# Nanobody variants against a helical site on 6-phosphogluconolactonase

One glutamate on a helix of the target, 6-phosphogluconolactonase from Heyndrickxia, meets all three binding loops (CDRs) of the starting nanobody. Polar and hydrophobic side chains surround it. All structures and outcomes here are computed predictions, and real binding may differ.

Target sequence: MQVGEFAKLVNASKDTIRHYEEMKLLKPKWNKNRKDYQEKEVNDFQVIIELKEMGLSLKDIQLLFELKEKVGCGQVELFQGVYKKLIDQLDAVQKEEEILRRRKQALETQAKIIKGYL

Starting nanobody: QVQLVESGGGSVQAGGSLRLSCAASGYTSSIRIMGWFRQAPGKEREGVAALYVSNGITYYADSVKGRFTVSLDNAKNTVYLQMNSLKPEDTALYYCAARELLGFGNFLPKLYQYWGQGTQVTVSA

A model of the two together, with the target as the first chain:
Amino acid sequence: MQVGEFAKLVNASKDTIRHYEEMKLLKPKWNKNRKDYQEKEVNDFQVIIELKEMGLSLKDIQLLFELKEKVGCGQVELFQGVYKKLIDQLDAVQKEEEILRRRKQALETQAKIIKGYL
Amino acid sequence: QVQLVESGGGSVQAGGSLRLSCAASGYTSSIRIMGWFRQAPGKEREGVAALYVSNGITYYADSVKGRFTVSLDNAKNTVYLQMNSLKPEDTALYYCAARELLGFGNFLPKLYQYWGQGTQVTVSA
């Protein structure tokens, strides 16, 4: 399919698609001087979105896609790389969660005190 | 745990149509991909069609593209496979499958955690 149909299918702008191509996250083949987006590109786009939603950077996603190209999707080396990035992101999210927990407690305490003056 | 129950299998003549259903129950909120696999006698299980639950994006094996359509009814937690222009080579045991794993290797059976019992599709010449 051409880029217009692909963009509609994955619910993304053409600019986002071009950006991912520049980062080598999407590598559509050429057919008669036009880019041809196929099922591989649809799946790759979806994997990018899933990893972004978990908070991975585009640089980390790029590293994982480079690893995928080298070793293949069913290989333990890819899963080791994905695991490492997921654990790093989990550690970062846990630190943010602790900050938010402390903030929530402070707000609860102050609101309770102020309510007593109303 | 997720439980998957297929239905809608049967026998048809070549050129016919069937619609398979897969009802998902249990702890389904973590499912990311639902799909259909098939296994003909003496062959390995192969991917047919799959669907991302979050946004309804679909993908198909080349052998069924343009003939089969996968869809999801979120209200019923039910995935469908509409099979049109059926050929004798589509004869197989069809399995519904689901996974919590993100979409790397979307047609690799080992990456799917939940499986239905299978429903037979037989296409006669």

Residues are numbered sequentially along each chain, without an antibody numbering scheme. Each variant is made from, and compared with, the best design so far, called the baseline.

## 1. Positions 32 and 57

Mutating arginine 32 to tyrosine and isoleucine 57 to proline makes predicted affinity fall sharply. In the baseline, Arg32 of CDR1 forms a salt bridge with target Glu50, and Ile57 of CDR2 rests against target Val10. The variant cannot be placed reliably, and the two mutations' effects cannot be separated.

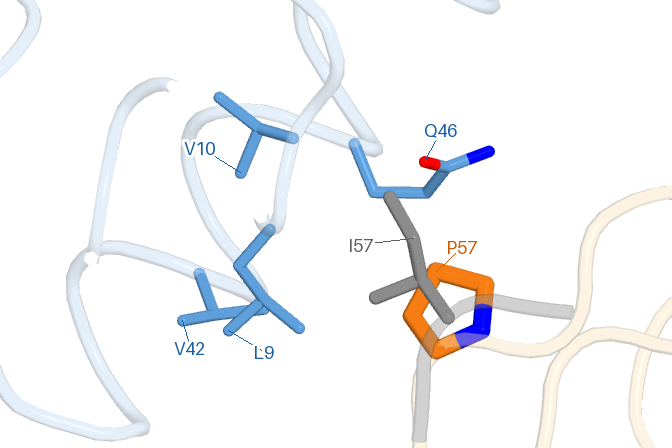
Isoleucine 57 to proline with target Leu9, Val10, Val42 and Gln46, showing the old side chain in gray, the new in orange and the target's residues in blue. In every panel, a dashed line is a polar contact in that particular model; the description keeps to bonds found in a majority of the models.

## 2. Position 110

Changing lysine 110 to threonine in CDR3 leaves predicted affinity about the same. Lys110 lies against target Gly74 and hydrogen-bonds to its backbone, whereas threonine makes no lasting contact. That bond appears dispensable, but the baseline keeps lysine.

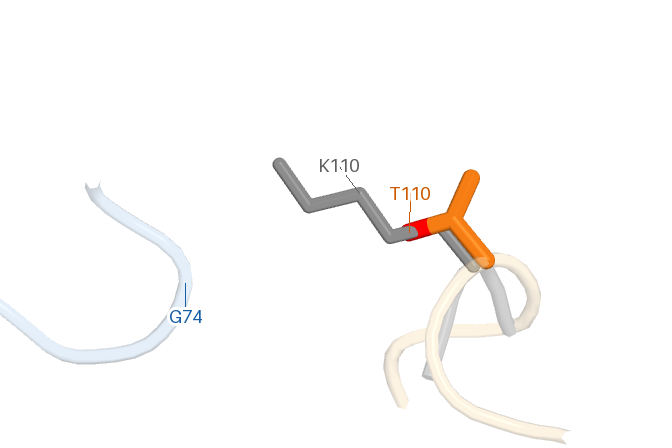
Lysine 110 to threonine, with target Gly74.

## 3. Position 32

With arginine 32 to aspartate, the nanobody is predicted to bind far more weakly. The salt bridge partner of target Glu50 becomes a like charge, which probably repels it, although the modelled complex is too uncertain to show this.

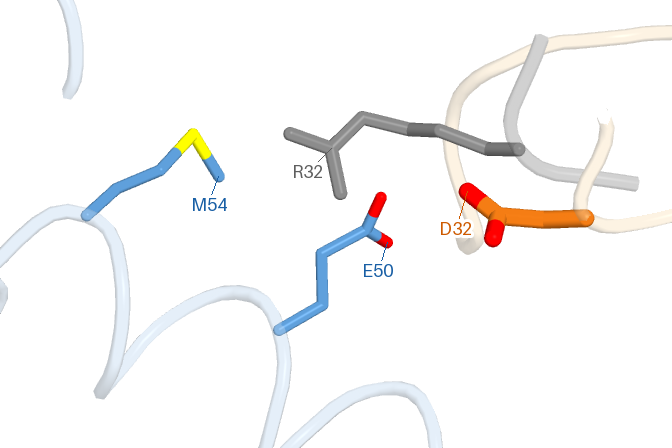
Arginine 32 to aspartate, with target Glu50 and Met54.

## 4. Position 54

Mutating serine 54 to glycine in CDR2 has little effect on predicted affinity. Serine only grazes target Gln46, so there seems little to lose when glycine gives up the contact. The baseline stands.

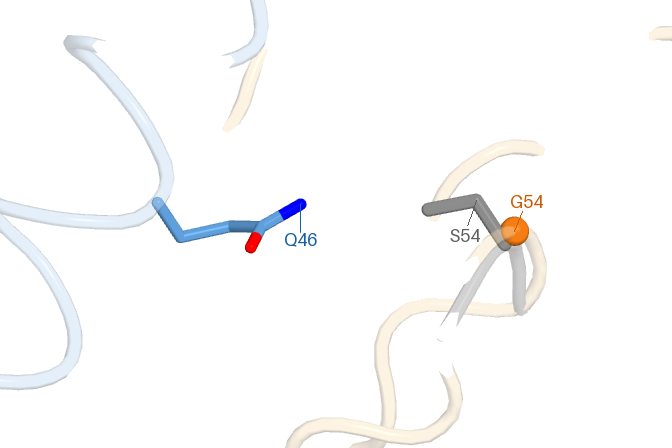
Serine 54 to glycine, with target Gln46.

## 5. Position 32

Replacing arginine 32 with lysine decreases predicted affinity, and the binder's placement becomes doubtful. Positive charge alone is evidently not enough beside target Glu50. Lysine may fail to reproduce the hydrogen-bond geometry of arginine's flat guanidinium group.

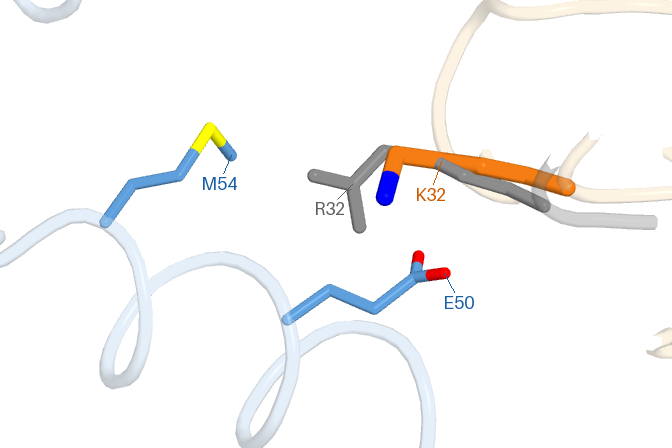
Arginine 32 to lysine, with target Glu50 and Met54.

## 6. Position 52

The tyrosine 52 to glutamate variant is expected to be a weaker binder. In CDR2, Tyr52 hydrogen-bonds to target Asn43 and lies against Gln46 and Glu50. No reliable arrangement emerges for glutamate, which plausibly suffers both from losing the ring and from bringing negative charge near Glu50.

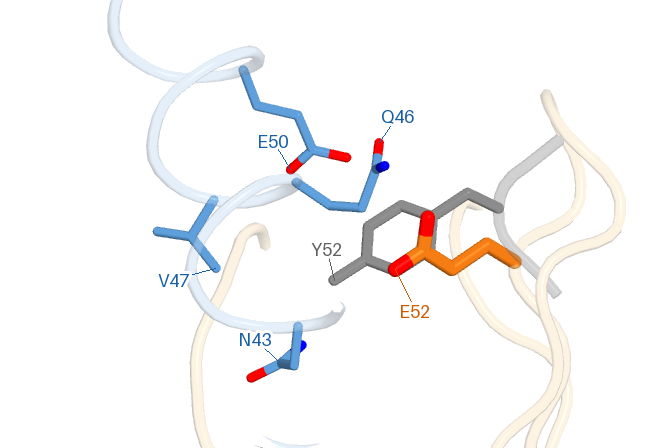
Tyrosine 52 to glutamate, with target Asn43, Gln46, Val47 and Glu50.

## 7. Position 108

Predicted affinity holds steady when leucine 108 changes to asparagine in CDR3. Leucine's faint contact with target Cys73 and Gly74 disappears, as does binder Lys110's hydrogen bond to Gly74, while binder Asn106 settles against target Asn43. This edge of the interface seems tolerant, and the baseline is retained.

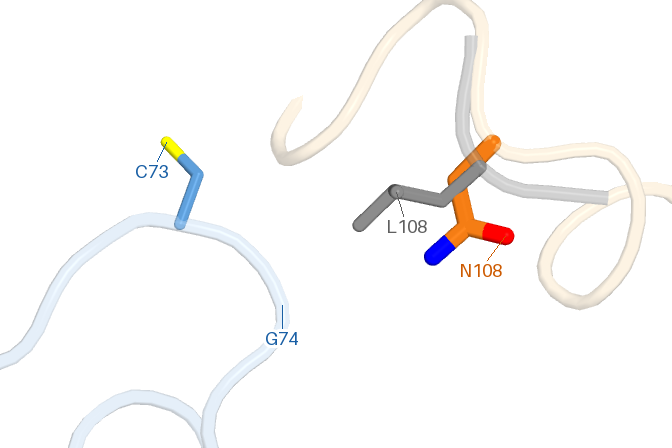
Leucine 108 to asparagine, with target Cys73 and Gly74.

## 8. Position 52

Predicted affinity falls with tyrosine 52 to glutamine, and the complex is modelled without confidence. Glutamine is neutral, so repulsion cannot explain every loss here. It may be too small to cover target Gln46 and Glu50 while reaching Asn43, as tyrosine does.

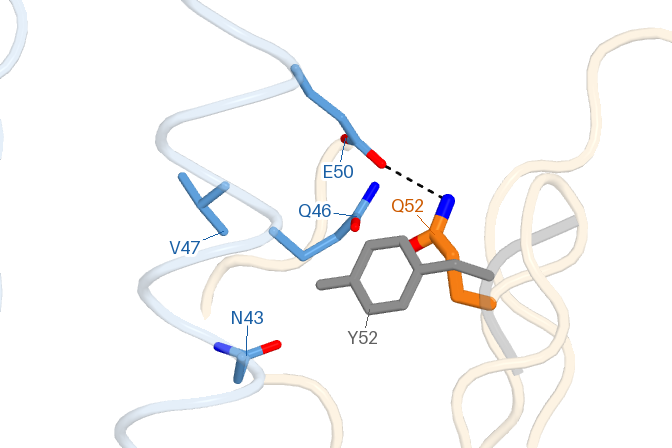
Tyrosine 52 to glutamine, with target Asn43, Gln46, Val47 and Glu50.

## 9. Positions 54 and 106

Together, serine 54 to lysine and asparagine 106 to leucine increase predicted affinity. Where serine only brushed target Gln46, the longer, positive Lys54 forms a salt bridge with target Glu53. In CDR3, Leu106 trades a hydrogen bond to target Asn43 for packing against it, and binder Ile57 leaves target Val10. Either mutation could supply the gain, and both enter the baseline.

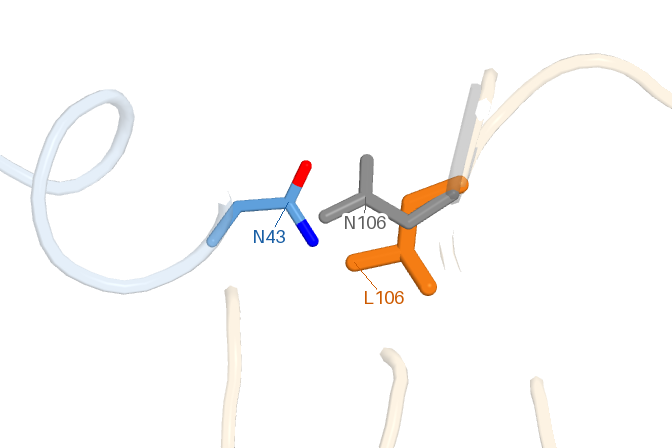
Asparagine 106 to leucine, with target Asn43.

## 10. Position 104

With phenylalanine 104 to tryptophan in CDR3, the nanobody is predicted to bind more tightly. Phenylalanine touches target Val47, Lys68 and Val82. Tryptophan keeps the first two and adds Leu64, Phe65, Cys73 and Leu78, suggesting that its larger ring better fills a mostly hydrophobic pocket.

Elsewhere, binder Tyr59 gains a hydrogen bond to the target Asn43 backbone, while binder Lys65 and Leu102 lose packing against target Glu39 and Met54, respectively. Trp104 is carried forward.

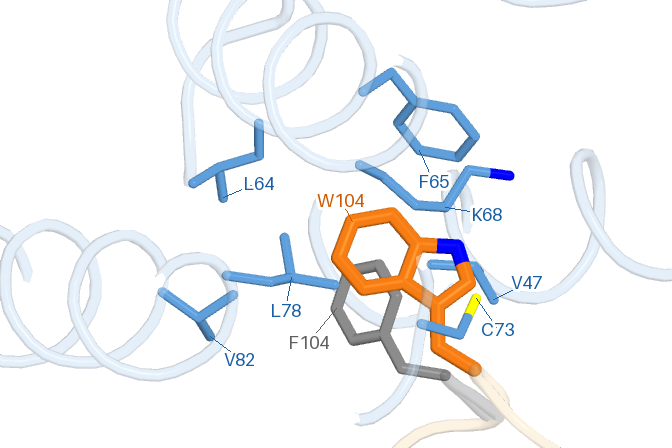
Phenylalanine 104 to tryptophan, with target Val47, Leu64, Phe65, Lys68, Cys73, Leu78 and Val82.

## 11. Positions 54 and 104

Combining lysine 54 to tyrosine with tryptophan 104 to isoleucine causes a large decrease in predicted affinity. The charge that pairs with target Glu53 and the ring that fills the pocket are both removed. Either loss could matter, and the variant has no dependable modelled position.

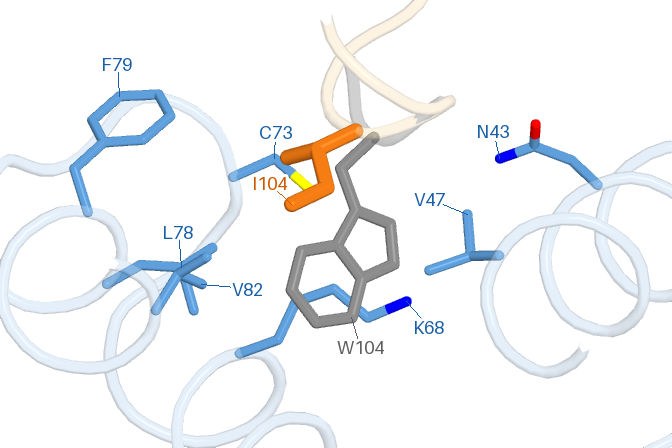
Tryptophan 104 to isoleucine, with target Asn43, Val47, Lys68, Cys73, Leu78, Phe79 and Val82.

## 12. Position 57

Mutating isoleucine 57 to leucine leaves predicted affinity essentially unchanged. In the current baseline Ile57 sits against target Leu9, Val42 and Gln46, and leucine does the same. The patch appears to accept either hydrophobic shape, and isoleucine stays.

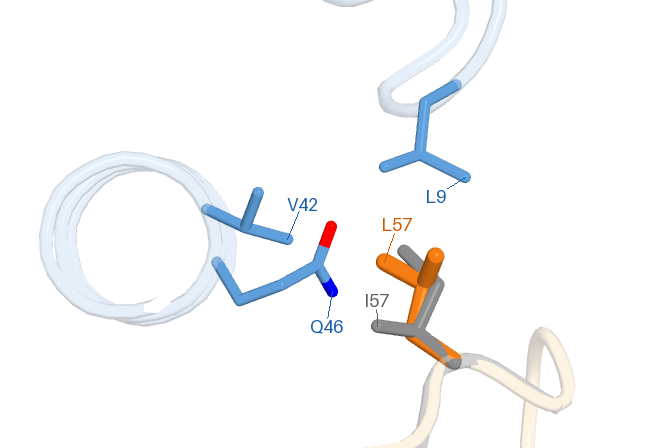
Isoleucine 57 to leucine, with target Leu9, Val42 and Gln46.

## 13. Position 104

The tryptophan 104 to valine variant is expected to be a much weaker binder. Of tryptophan's pocket contacts, valine retains only target Cys73. Binder Tyr52 and Tyr59 also lose their hydrogen bonds to target Asn43, and Tyr59 leaves target Glu39. A large side chain at 104 probably steadies the interface well beyond the pocket.

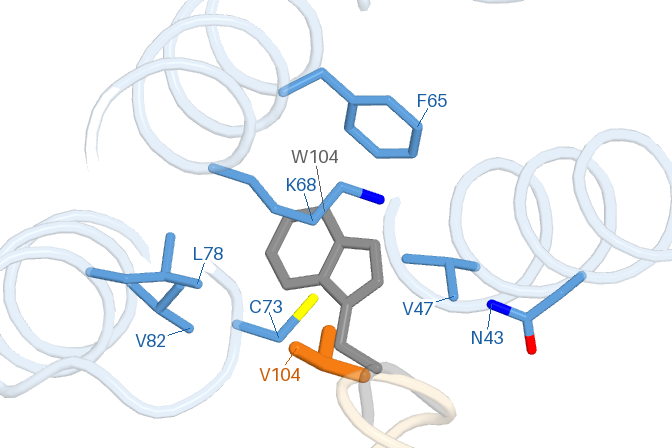
Tryptophan 104 to valine, with target Asn43, Val47, Phe65, Lys68, Cys73, Leu78 and Val82.

## 14. Position 32

On its own, arginine 32 to tyrosine lowers predicted affinity. The ring rests against target Glu50 in place of the salt bridge, and binder Lys54 now pairs with that glutamate. Binder Trp104 gains a hydrogen bond to target Asp44, and binder Leu102 regains target Met54. However, binder Tyr52 loses its bond to target Asn43, and the binder's Gly103 backbone loses its bonds to Asn43 and Glu50. The disrupted polar network apparently outweighs the gains.

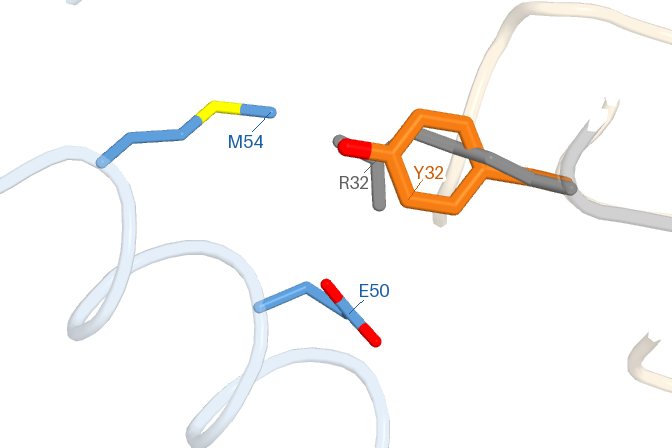
Arginine 32 to tyrosine, with target Glu50 and Met54.

## 15. Positions 55 and 101

Predicted affinity falls steeply with asparagine 55 to histidine in CDR2 and leucine 101 to glycine in CDR3. Asn55's hydrogen bond to target Gln46 gives way to glancing contact with Val42 and Gln46. Leu101 lies against target Phe79, whereas glycine only skims Glu50.

Binder Trp104 picks up Phe79, but the salt bridges from binder Lys54 to target Glu53 and from binder Lys65 to target Glu39 break. The interface seems to shift broadly, and neither mutation can be singled out.

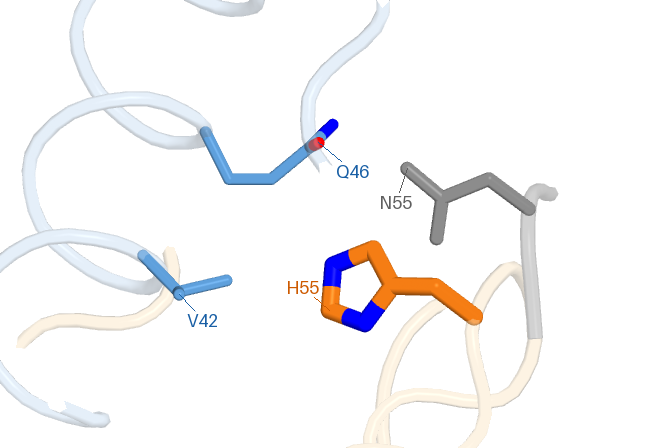
Asparagine 55 to histidine, with target Val42 and Gln46.

## 16. Position 57

With isoleucine 57 to glutamate, the design is predicted to bind more weakly. Packing against target Leu9, Val42 and Gln46 dwindles to slight contact with the first two, and binder Tyr59 loses its bond to the target Asn43 backbone. A carboxylate is probably ill suited to this largely nonpolar patch.

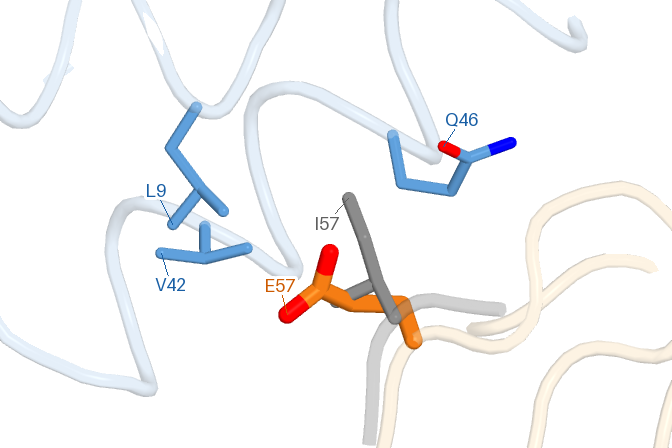
Isoleucine 57 to glutamate, with target Leu9, Val42 and Gln46.

## 17. Position 52

Predicted affinity rises with tyrosine 52 to arginine. Arginine keeps the hydrogen bond to target Asn43 and the packing against Gln46, and replaces tyrosine's hydrogen bond and packing at Glu50 with a salt bridge. It likely combines the reach and complementary charge that glutamate and glutamine lack. The binder's Tyr60 backbone gains a bond to target Glu39, while binder Tyr59 loses one to Asn43. Arg52 joins the baseline.

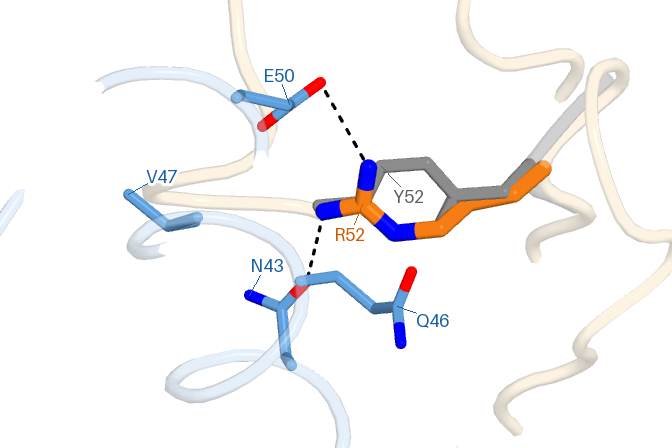
Tyrosine 52 to arginine, with target Asn43, Gln46, Val47 and Glu50.

## 18. Position 32

Changing arginine 32 to asparagine makes little difference to predicted affinity. A hydrogen bond to target Glu50 replaces the salt bridge. A well-placed donor may suffice here, perhaps because binder Arg52 now supplies positive charge, though asparagine is not tested without it. The baseline keeps Arg32.

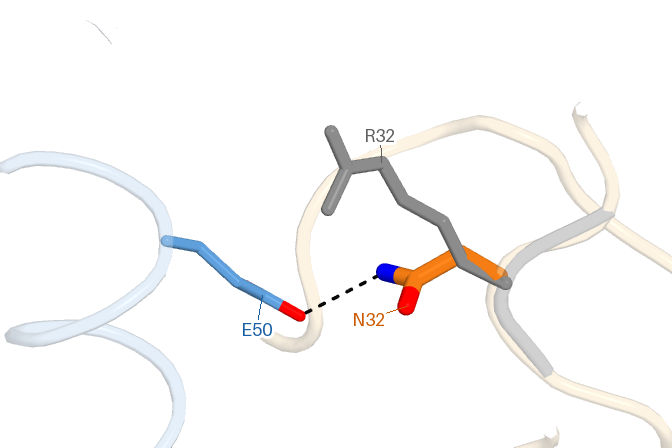
Arginine 32 to asparagine, with target Glu50.

## The final design

Variant 17 is the best overall, carrying Arg52, Lys54, Trp104 and Leu106. It is predicted to bind far more tightly than the starting nanobody, and its interface is modelled with confidence.

Final sequence: QVQLVESGGGSVQAGGSLRLSCAASGYTSSIRIMGWFRQAPGKEREGVAALRVKNGITYYADSVKGRFTVSLDNAKNTVYLQMNSLKPEDTALYYCAARELLGWGLFLPKLYQYWGQGTQVTVSA

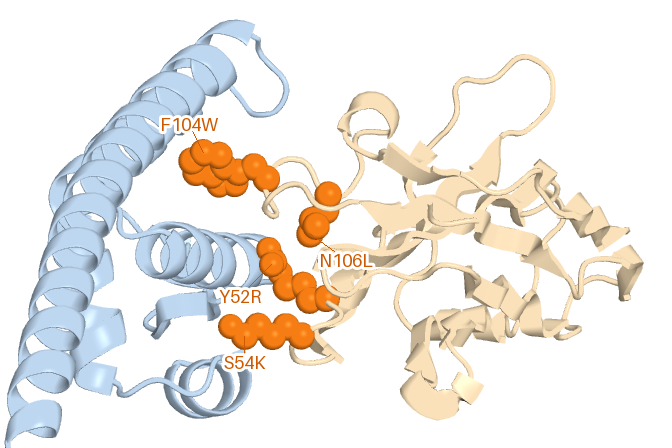
The final complex, with the target in pale blue, the binder in pale orange and side chains that differ from the start as orange spheres.

## What the predictions favor

The predictions favor a large aromatic residue at binder position 104, with tryptophan the best of those tried in the pocket around target Val47, Leu64, Phe65 and Leu78. They also favor positive charge facing target Glu50, supplied by arginines at binder positions 52 and 32. Asparagine can serve at 32 when Arg52 is present.

Position 57 suits isoleucine or leucine against target Val42. Lys54, facing target Glu53, and Leu106, against target Asn43, are supported only as a pair, while positions 108 and 110 tolerate the polar replacements tried.

The predictions argue against acidic residues at 32, 52 and 57, lysine or tyrosine at 32, glutamine at 52 and a small side chain at 104. They also disfavor combining histidine at 55 with glycine at 101.